# A minibinder against phosphopyruvate hydratase

## The starting design

Starting binder: MSKKKYKIRMEIGIFIDDNGDEHAMIKISIFEDSDDGFTIEELVDQLEEYYKEAIKILEEIQRQ

Target: MRLPVPCFNVINGGKHAGNVLPFQEFMIAPVKATSFTEALRMGAEVYAALKTIIKTKYGQDAVNVGDEGGFAPPIKHIDEPLPILMQAIEKAGHKDRFAICMDCAASEAYDADKKMYNMTFKNPEPTYVTGAQLQETYVKWASEYPIVSIEDPFNEDNFDEFTALTKALDGKAQIVGDDLTVTNVERVRVAIDQKCCNSLLLKINQIGSIT

This is the structural model for those sequences.
């Protein structure tokens, strides 16, 4: 039996993290590993390098592990995580051997009255952007970083924004709808008919919590 | 290389792509611990067993 390449959850934000980062998870995947043992070793090596970089940049307290197992450094701006991950990958000696996955969980940032996303929704001072502005950010990131997957990039009811991003990326990254479909047959049909996603998450099982 | 030890959490997801093909993925959350975790070799053994069981369960669900 051959195991799939693992994604490592390494930087956390969103509702459950103690920082202001609006996106829930940034993940790294050792796509060039030749075995699962090597994949785990590569992931652990980058994780260790990332810990050092975060400690140097944000201080000793910043390397405390979040609820989901990733680091939750006091990042202020959405542009900070990706360069830090690239630095960690290179520091660990794995340049060009990793891909990046994101879970944005963007519904948490969405303001339905304004029809905009508050990119600082955990602060009293809001920073609103439109879905079109978010799309520009995702497209720019997909061109600059080895991003292969973006989960829930928009509010779960905003099917048109999913469709526009899926079209704009044209297969350069998977657009995954988890919150969008909420395991609901009718919403899955809408997503397929509108081409909101080029990948649908049907099931997740939590297996093997090891502490 | 010393026998560094880790604590991890594993989640398994199933995705369907544009062609209707199913793909499994493994998400790992790493918690570094020095004493009460597991070595890489121990984790591989545990994850292989967990993955086998997860696939059996998912295949059961898909047959319904």
């Amino acid at each position: 039996m051959r195991l799939p390449v693992p994604c490592f959850n390494v930087i956390n934000g969103g509702k459950h993290a103690g920082n202001v980062l609006p996106f829930q998870e940034f993940m790294i995947a050792p796509v060039k590993a030749t075995s699962f043992t090597e994949a785990l070793r590569m992931g652990a090596e980058v994780y260790a390098a990332l810990k050092t970089i975060i400690k140097t940049k944000y201080g000793q307290d910043a390397v405390n592990v979040g609820d989901e197992g990733g680091f939750a450094p006091p990042i202020k701006h959405i542009d900070e995580p990706l360069p830090i991950l690239m630095q960690a990958i290179e520091k660990a000696g794995h340049k060009d051997r990793f891909a990046i996955c994101m879970d944005c969980a963007a519904s948490e940032a969405y303001d339905a009255d304004k029809k905009m996303y508050n990119m600082t929704f955990k602060n009293p001072e809001p920073t609103y952007v439109t879905g079109a502005q978010l799309q520009e950010t995702y497209v720019k990131w997909a061109s600059e970083y080895p991003i292969v997957s973006i989960e829930d990039p928009f509010n779960e009811d905003n099917f048109d924004e999913f469709t526009a991003l899926t079209k704009a990326l044209d297969g350069k990254a998977q657009i995954v709808g988890d919150d969008l479909t909420v395991t609901n047959v009718e919403r899955v049909r809408v997503a397929i008919d509108q081409k909101c996603c080029n990948s649908l998450l049907l099931k997740i099982n939590q297996i093997g919590s090891i502490t | 290389m010393s026998k560094k030890k880790y604590k991890i959490r594993m989640e398994i997801g199933i995705f369907i792509d544009d062609n209707g093909d199913e793909h499994a993925m493994i998400k790992i959350s790493i918690f570094e611990d020095s004493d009460d975790g597991f070595t890489i070799e121990e984790l591989v053994d545990q994850l292989e067993e967990y993955y086998k069981e997860a696939i059996k369960i998912l295949e059961e669900i898909q047959r319904q």

The starting design is a 64-residue minibinder that sets two strands and a helix against part of a eukaryotic phosphopyruvate hydratase, the glycolytic enzyme enolase. Every structure and binding outcome described here is computed rather than measured.

The binder's first strand follows the target's C-terminal stretch, with I8, M10, I12, I14 and I16 making backbone hydrogen bonds to target I210, I207, N205, L202 and L200. On the second strand, I26 and I28 pair with the target backbone around C7 and N9, while K27 forms a salt bridge with target E25. The helix covers target F36 and L40, and its E41 pairs with target R41.

Each trial edits the best design so far, called the incumbent.

## Trial 1: I40M, Y51F and E59K

The binder carrying I40M, Y51F and E59K is predicted to underperform the incumbent. All three lie in the helix. Residue 40 moves from target L40 to Y47 and A48, residue 51 leaves the target's N-terminus for F36, and K59 only grazes target M1. The pose shifts, and binder D18 loses its backbone bond to target N198. The rearrangement may be the cost, though no single edit can be blamed.

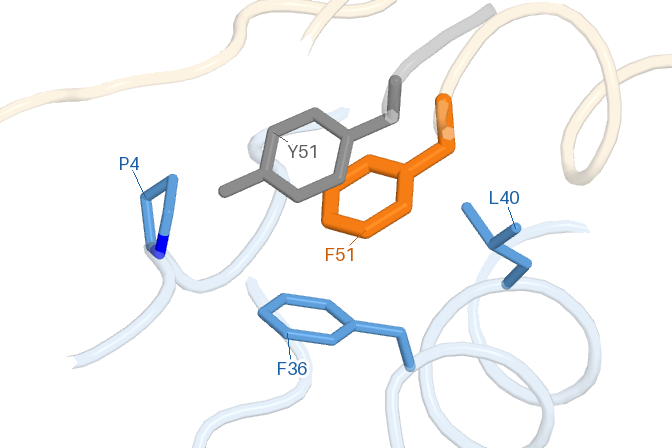
Y51F near target P4, F36 and L40, with the old binder laid onto the new pose, the old side chain gray, the new one orange and target residues blue. These views use one predicted model apiece and draw its polar contacts as dashes; the discussion ignores those that don't recur across predictions.

## Trial 2: K7Y, E59K and I61Y

After K7Y, E59K and I61Y, the binder is predicted to bind tighter. On the first strand, residue 7 exchanges target T211 for S209 and I210. In the helix, Y61 reaches target I204 where isoleucine had no lasting partner, while residue 59 remains unengaged. Added aromatic packing is a plausible cause, but the pose also shifts and the edits are not separated. All three are carried forward.

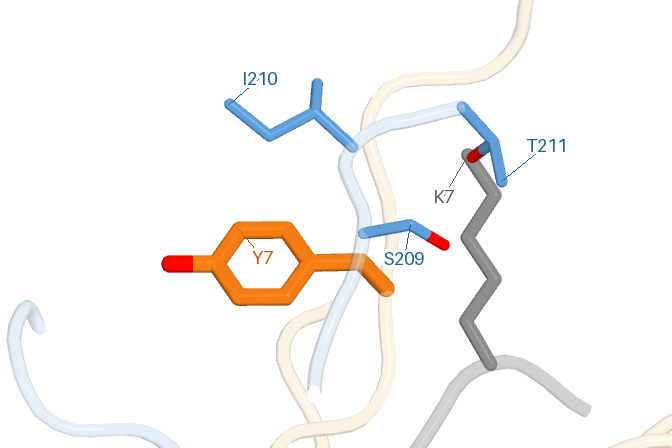
K7Y beside target S209, I210 and T211.

## Trial 3: Y50K

With Y50K, binding would be expected to improve. The incumbent's helix tyrosine hydrogen-bonds to target S209, whereas lysine rests against that residue. Elsewhere, binder S34 gains a hydrogen bond to target N64, and binder Y51 meets target P6. The local change does not explain the gain, though a flexible side chain may let the rest of the binder settle. Y50K is kept.

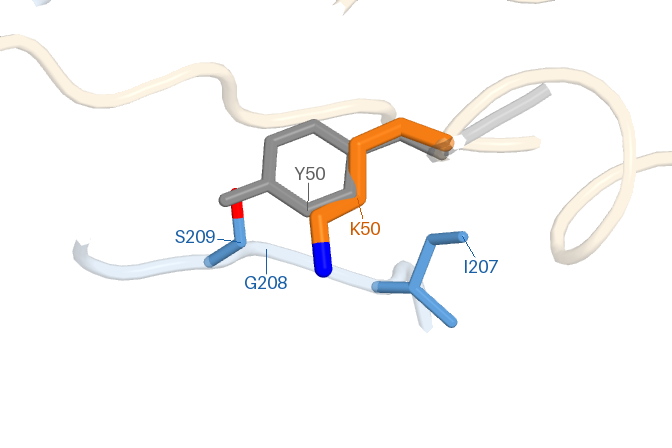
Y50K beside target I207, G208 and S209.

## Trial 4: I26V

The I26V variant is predicted to fall far short of the incumbent. Valine preserves this second-strand position's backbone bond to target C7 and its packing against P4, and even adds P6. The pose shifts, however, and the first strand loses contacts with target S209, I207 and L201. The penalty seems to arise from this wider movement.

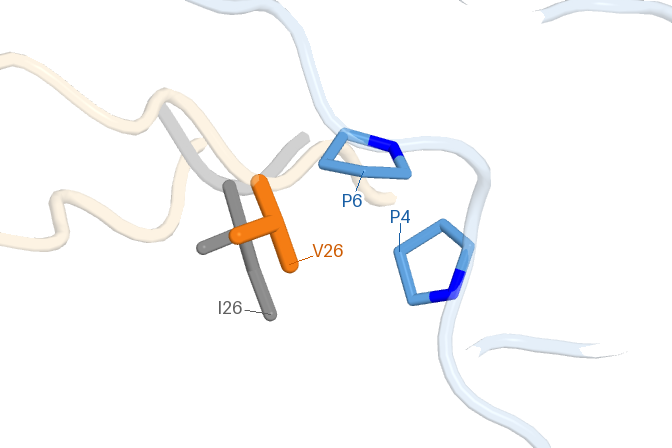
I26V next to target P4 and P6.

## Trial 5: K27M, S29Y and E41Q

After K27M, S29Y and E41Q, the binder is expected to bind as before. The salt bridges to target E25 and R41 disappear, as does serine's hydrogen bond to the target E68 backbone. On the second strand, the methionine now lies against target I204 and the tyrosine against N9 and E68, while new backbone bonds form with target V5 and G70. These gains may offset the losses. The incumbent stays.

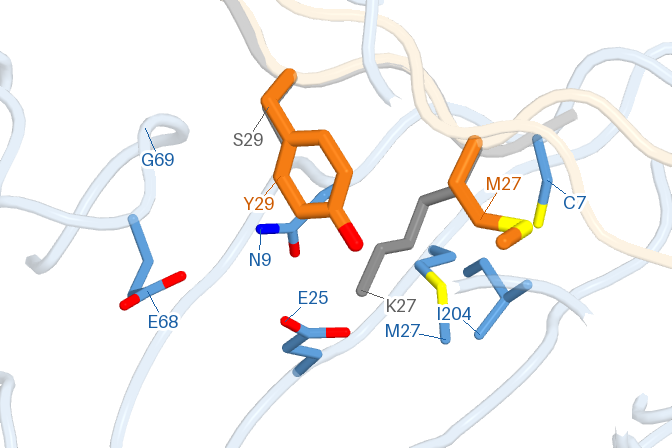
K27M and S29Y among target N9, E25, M27, E68 and I204.

## Trial 6: M10S

If M10S were made, predicted binding would be compromised. The first-strand methionine makes a backbone bond to target I207, but serine only brushes Q206, I207 and G208. The pose shifts, and the salt bridge from binder R9 to target E68 breaks. Serine offers the same backbone groups, so the larger side chain may help hold them in position.

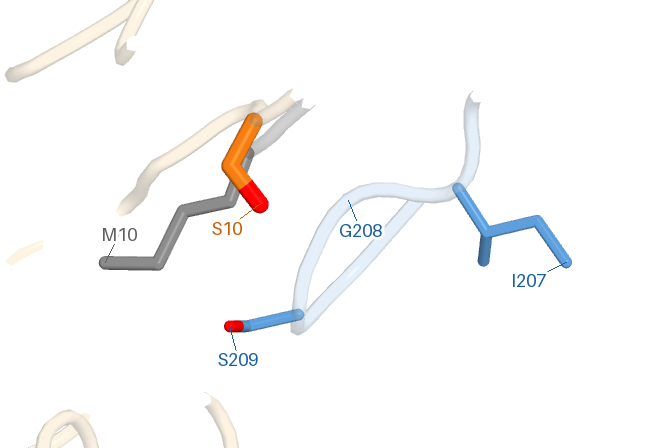
M10S alongside target I207, G208 and S209.

## Trial 7: D18Q

The binder carrying D18Q is predicted to match the incumbent. The aspartate, in the loop between the strands, leans on target N198, and glutamine makes only glancing contact there. That interaction appears to matter little, and the edit is not kept.

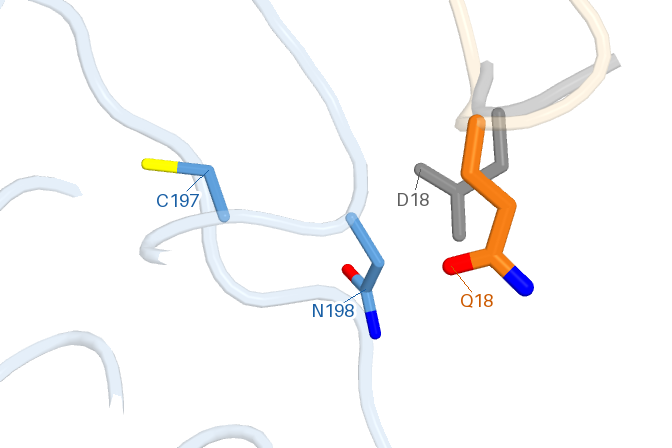
D18Q near target C197 and N198.

## Trial 8: Y6K, M10T and E32F

After Y6K, M10T and E32F, the binder is predicted to bind much more loosely. On the first strand, residue 6 gives up its bonds to target T211, and residue 10 its backbone bond to I207. On the second, E32 had hydrogen-bonded to target Y47 and formed a salt bridge with K51. Phenylalanine touches both, plus V65, but can supply neither polar interaction. Losses on both strands may add together.

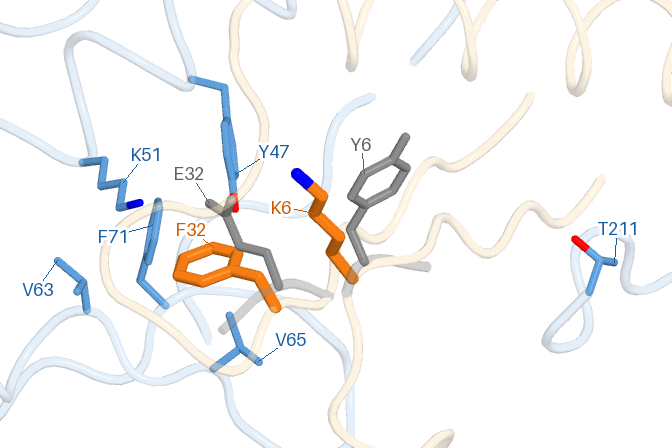
E32F and Y6K with target Y47, K51, V65 and T211.

## Trial 9: I8Y, A24P and E32G

With I8Y, A24P and E32G, binding would be expected to weaken. Y8 retains the first strand's bonds to target S209 and adds packing there. On the second strand, P24 keeps target P4 but loses M1, and G32 abandons target Y47 and K51. Proline lacks a backbone NH and glycine is very flexible, so poorer strand formation could compound the loss of the carboxylate.

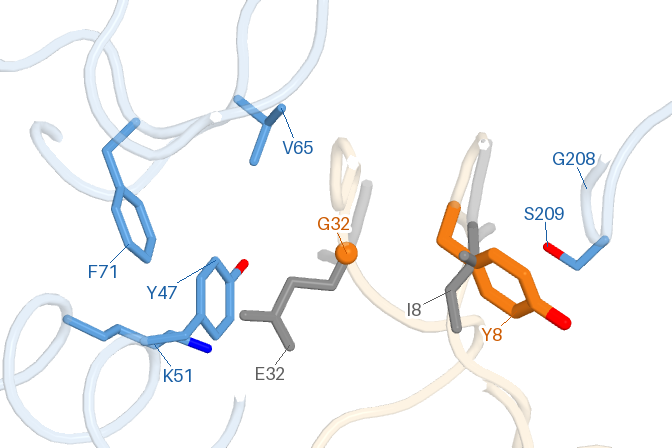
I8Y and E32G with target Y47, K51, G208 and S209.

## Trial 10: A24L, G37V and L58N

The design bearing A24L, G37V and L58N is expected to bind less well than the incumbent. L24 holds target P4 but not M1, and loop residue 37 loses a faint contact with target K51. In the helix, L58 had covered target M1 and P4, whereas asparagine merely skims N205. Reduced hydrophobic cover of the target's N-terminus is a reasonable explanation, although the edits are not tested apart.

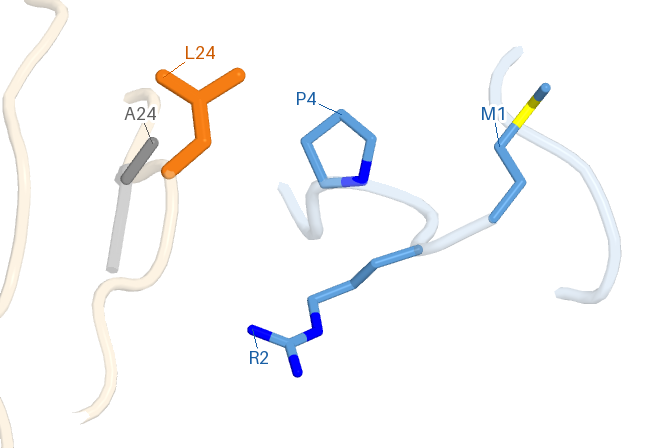
A24L beside target M1, R2 and P4.

## Trial 11: I16Q, E22V and E32W

After I16Q, E22V and E32W, the binder is predicted to bind far more weakly. No reliable placement emerges, so there are no new contacts to interpret. In the incumbent, I16 pairs with the target L200 backbone, E22 hardly reaches target M1, and E32 engages target Y47 and K51. A polar residue in the first strand and a bulky ring in the second could each be disruptive.

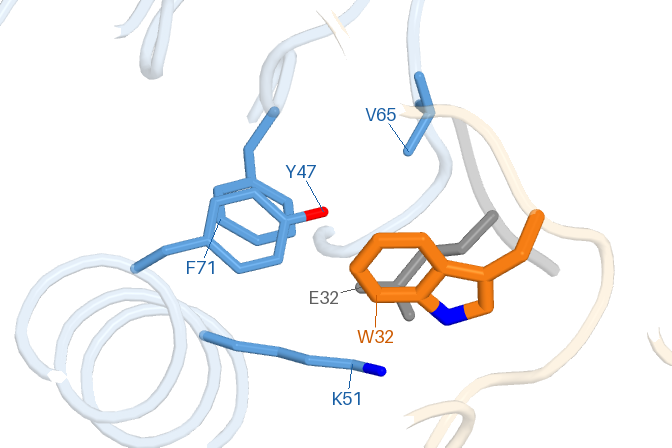
E32W near target Y47, K51, V65 and F71, with the variant laid onto the earlier design's pose.

## Trial 12: D17S

If D17S were made, modelled binding would be essentially unaffected. At the end of the first strand, aspartate grazes target N198, and serine grazes both N198 and S199. Backbone bonds appear from binder D18 and A24 to target N198 and V5, without evident benefit. The incumbent is retained.

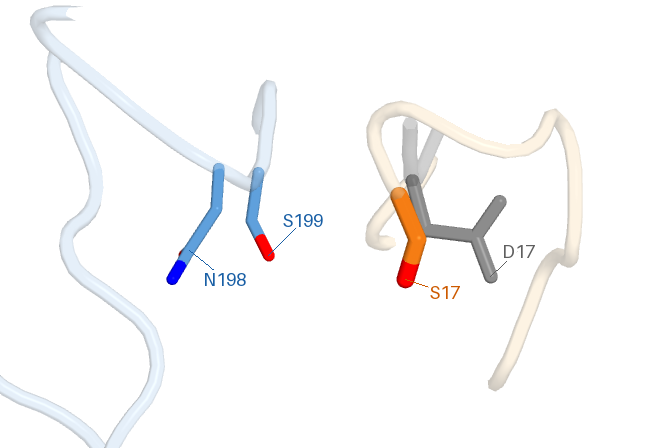
D17S next to target N198 and S199.

## Trial 13: F15M, E22L and L58F

The binder carrying F15M, E22L and L58F is predicted to trail the incumbent. M15 preserves the first strand's packing against target V176 and L201 and adds L200, while residue 22 stays marginal. Binder F58 loses the leucine's hold on target M1 and P4, and binder E32 loses its hydrogen bond to target Y47. As in trial 10, replacing L58 accompanies a setback, which suggests that its shape matters without proving it.

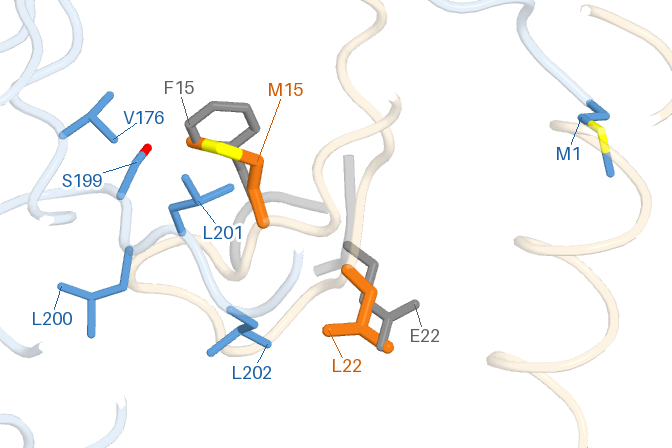
F15M and E22L with target M1, V176, L200, L201 and L202.

## Trial 14: D18N

After D18N, the binder is expected to bind about as well as before. Asparagine rests against target N198 just as aspartate does, which suggests that this loop position needs no negative charge. The edit is not adopted.

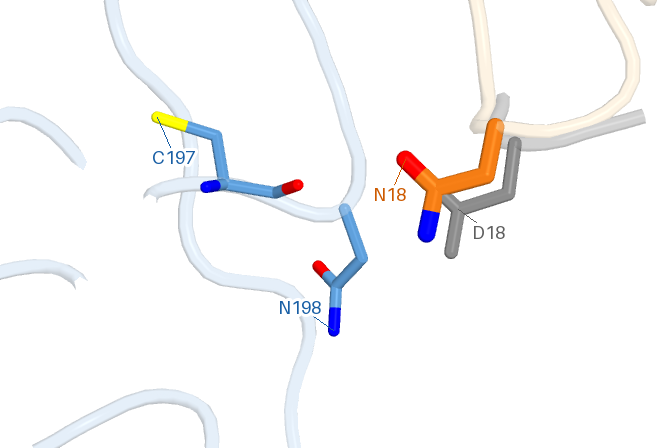
D18N near target C197 and N198.

## Trial 15: Y6F, Y7K and Q62M

With Y6F, Y7K and Q62M, binding is predicted to strengthen. The edited sites do not show why, since each loses contact. F6 releases target T211, K7 leaves S209 and I210 for a light touch on T211, and helix residue 62 draws back from target M1.

Elsewhere, binder I30 gains a backbone bond to target G70, and binder F38 settles against target Y47 and A48, while contacts with target Q60, V63 and N64 lapse. This exchange may account for the gain. All three edits are carried forward, restoring the original lysine at position 7.

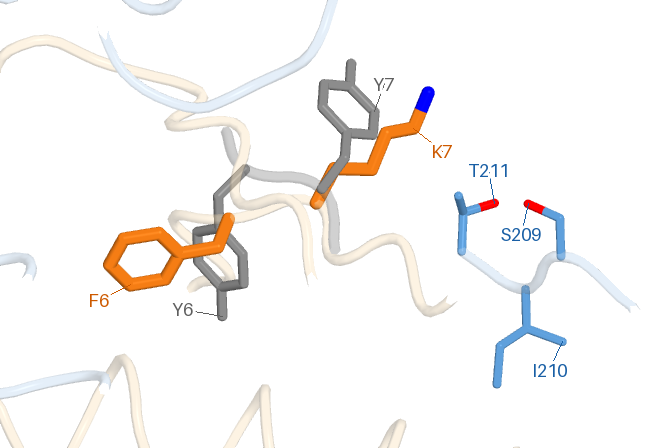
Y7K and Y6F beside target S209, I210 and T211.

## Trial 16: D18E

The D18E variant is predicted to perform on a par with the new incumbent and is not kept. Both aspartate and the longer glutamate only skim target N198. Together with the glutamine and asparagine variants, this points to a tolerant position at the rim of the interface.

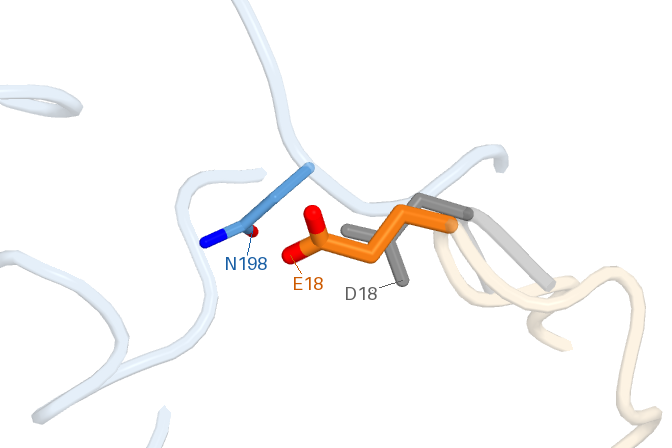
D18E near target N198.

## Trial 17: R9K, I12L and I28G

After R9K, I12L and I28G, the binder is expected to bind far more loosely, and it cannot be placed with confidence. In the incumbent, R9 forms a salt bridge with target E68 and I12 lies against target I207. Binder I28 contacts target P6 and F8 while pairing with the backbone of C7 and N9. Glycine removes that side chain and may loosen the strand, making it the chief suspect, though the two conservative edits could contribute.

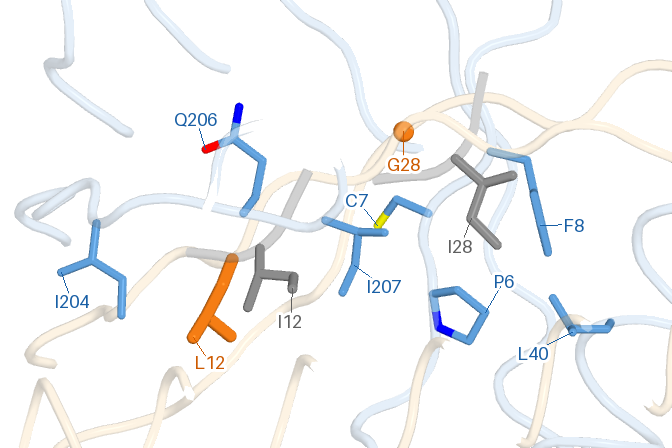
I28G and I12L among target P6, C7, F8 and I207.

## Trial 18: I26V

If I26V were made in this incumbent, predicted binding would stay about the same. Valine keeps the packing against target P4 and the backbone bond to C7, and binder E48 gains a hydrogen bond to target T37. The shift of trial 4 does not recur, so the cost of shortening this side chain appears to depend on the surrounding design. Isoleucine stays.

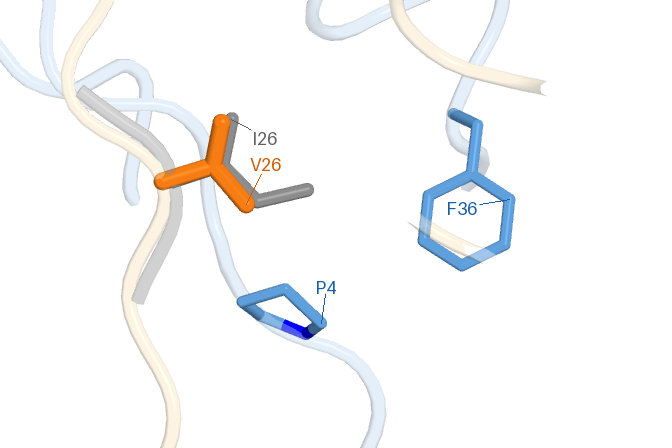
I26V near target P4 and F36.

## The final design

The best design overall comes from trial 15: MSKKKFKIRMEIGIFIDDNGDEHAMIKISIFEDSDDGFTIEELVDQLEEKYKEAIKILKEYMRQ

It differs from the start by Y6F, Y50K, E59K, I61Y and Q62M. It is predicted to bind far better than the starting design, through a confidently modelled interface.

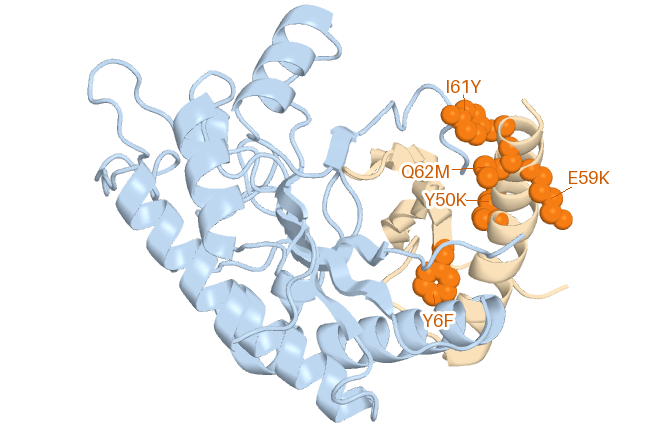
The whole final complex, with the target pale blue, the binder pale orange and the side chains that differ from the start as orange spheres.

## What the target wants

The predictions favor two strands that pair with the target's backbone and support that pairing with hydrophobic side chains. Binder I12, I14, F15 and I16 follow the target from I207 to L200, while I26, I28 and I30 line target P4 through N9. Charged binder residues flank them, with R9 facing target E68, K27 facing E25 and E32 facing K51. The binder's F38 covers target Y47 and A48, its L47 and Y51 meet target L40, and its L58 covers target M1 and P4. At binder position 50, lysine is favored over tyrosine, the only gain traced to a single edit.

Binder positions 17 and 18 accept the polar replacements tried, and the salt bridges of K27 and E41 appear dispensable when other contacts form. The predictions disfavor serine in place of binder M10, and tolerate valine at 26 in only one of the two settings tried. They also caution against replacing binder I16, I28, E32 or L58, although that evidence comes entirely from combined edits.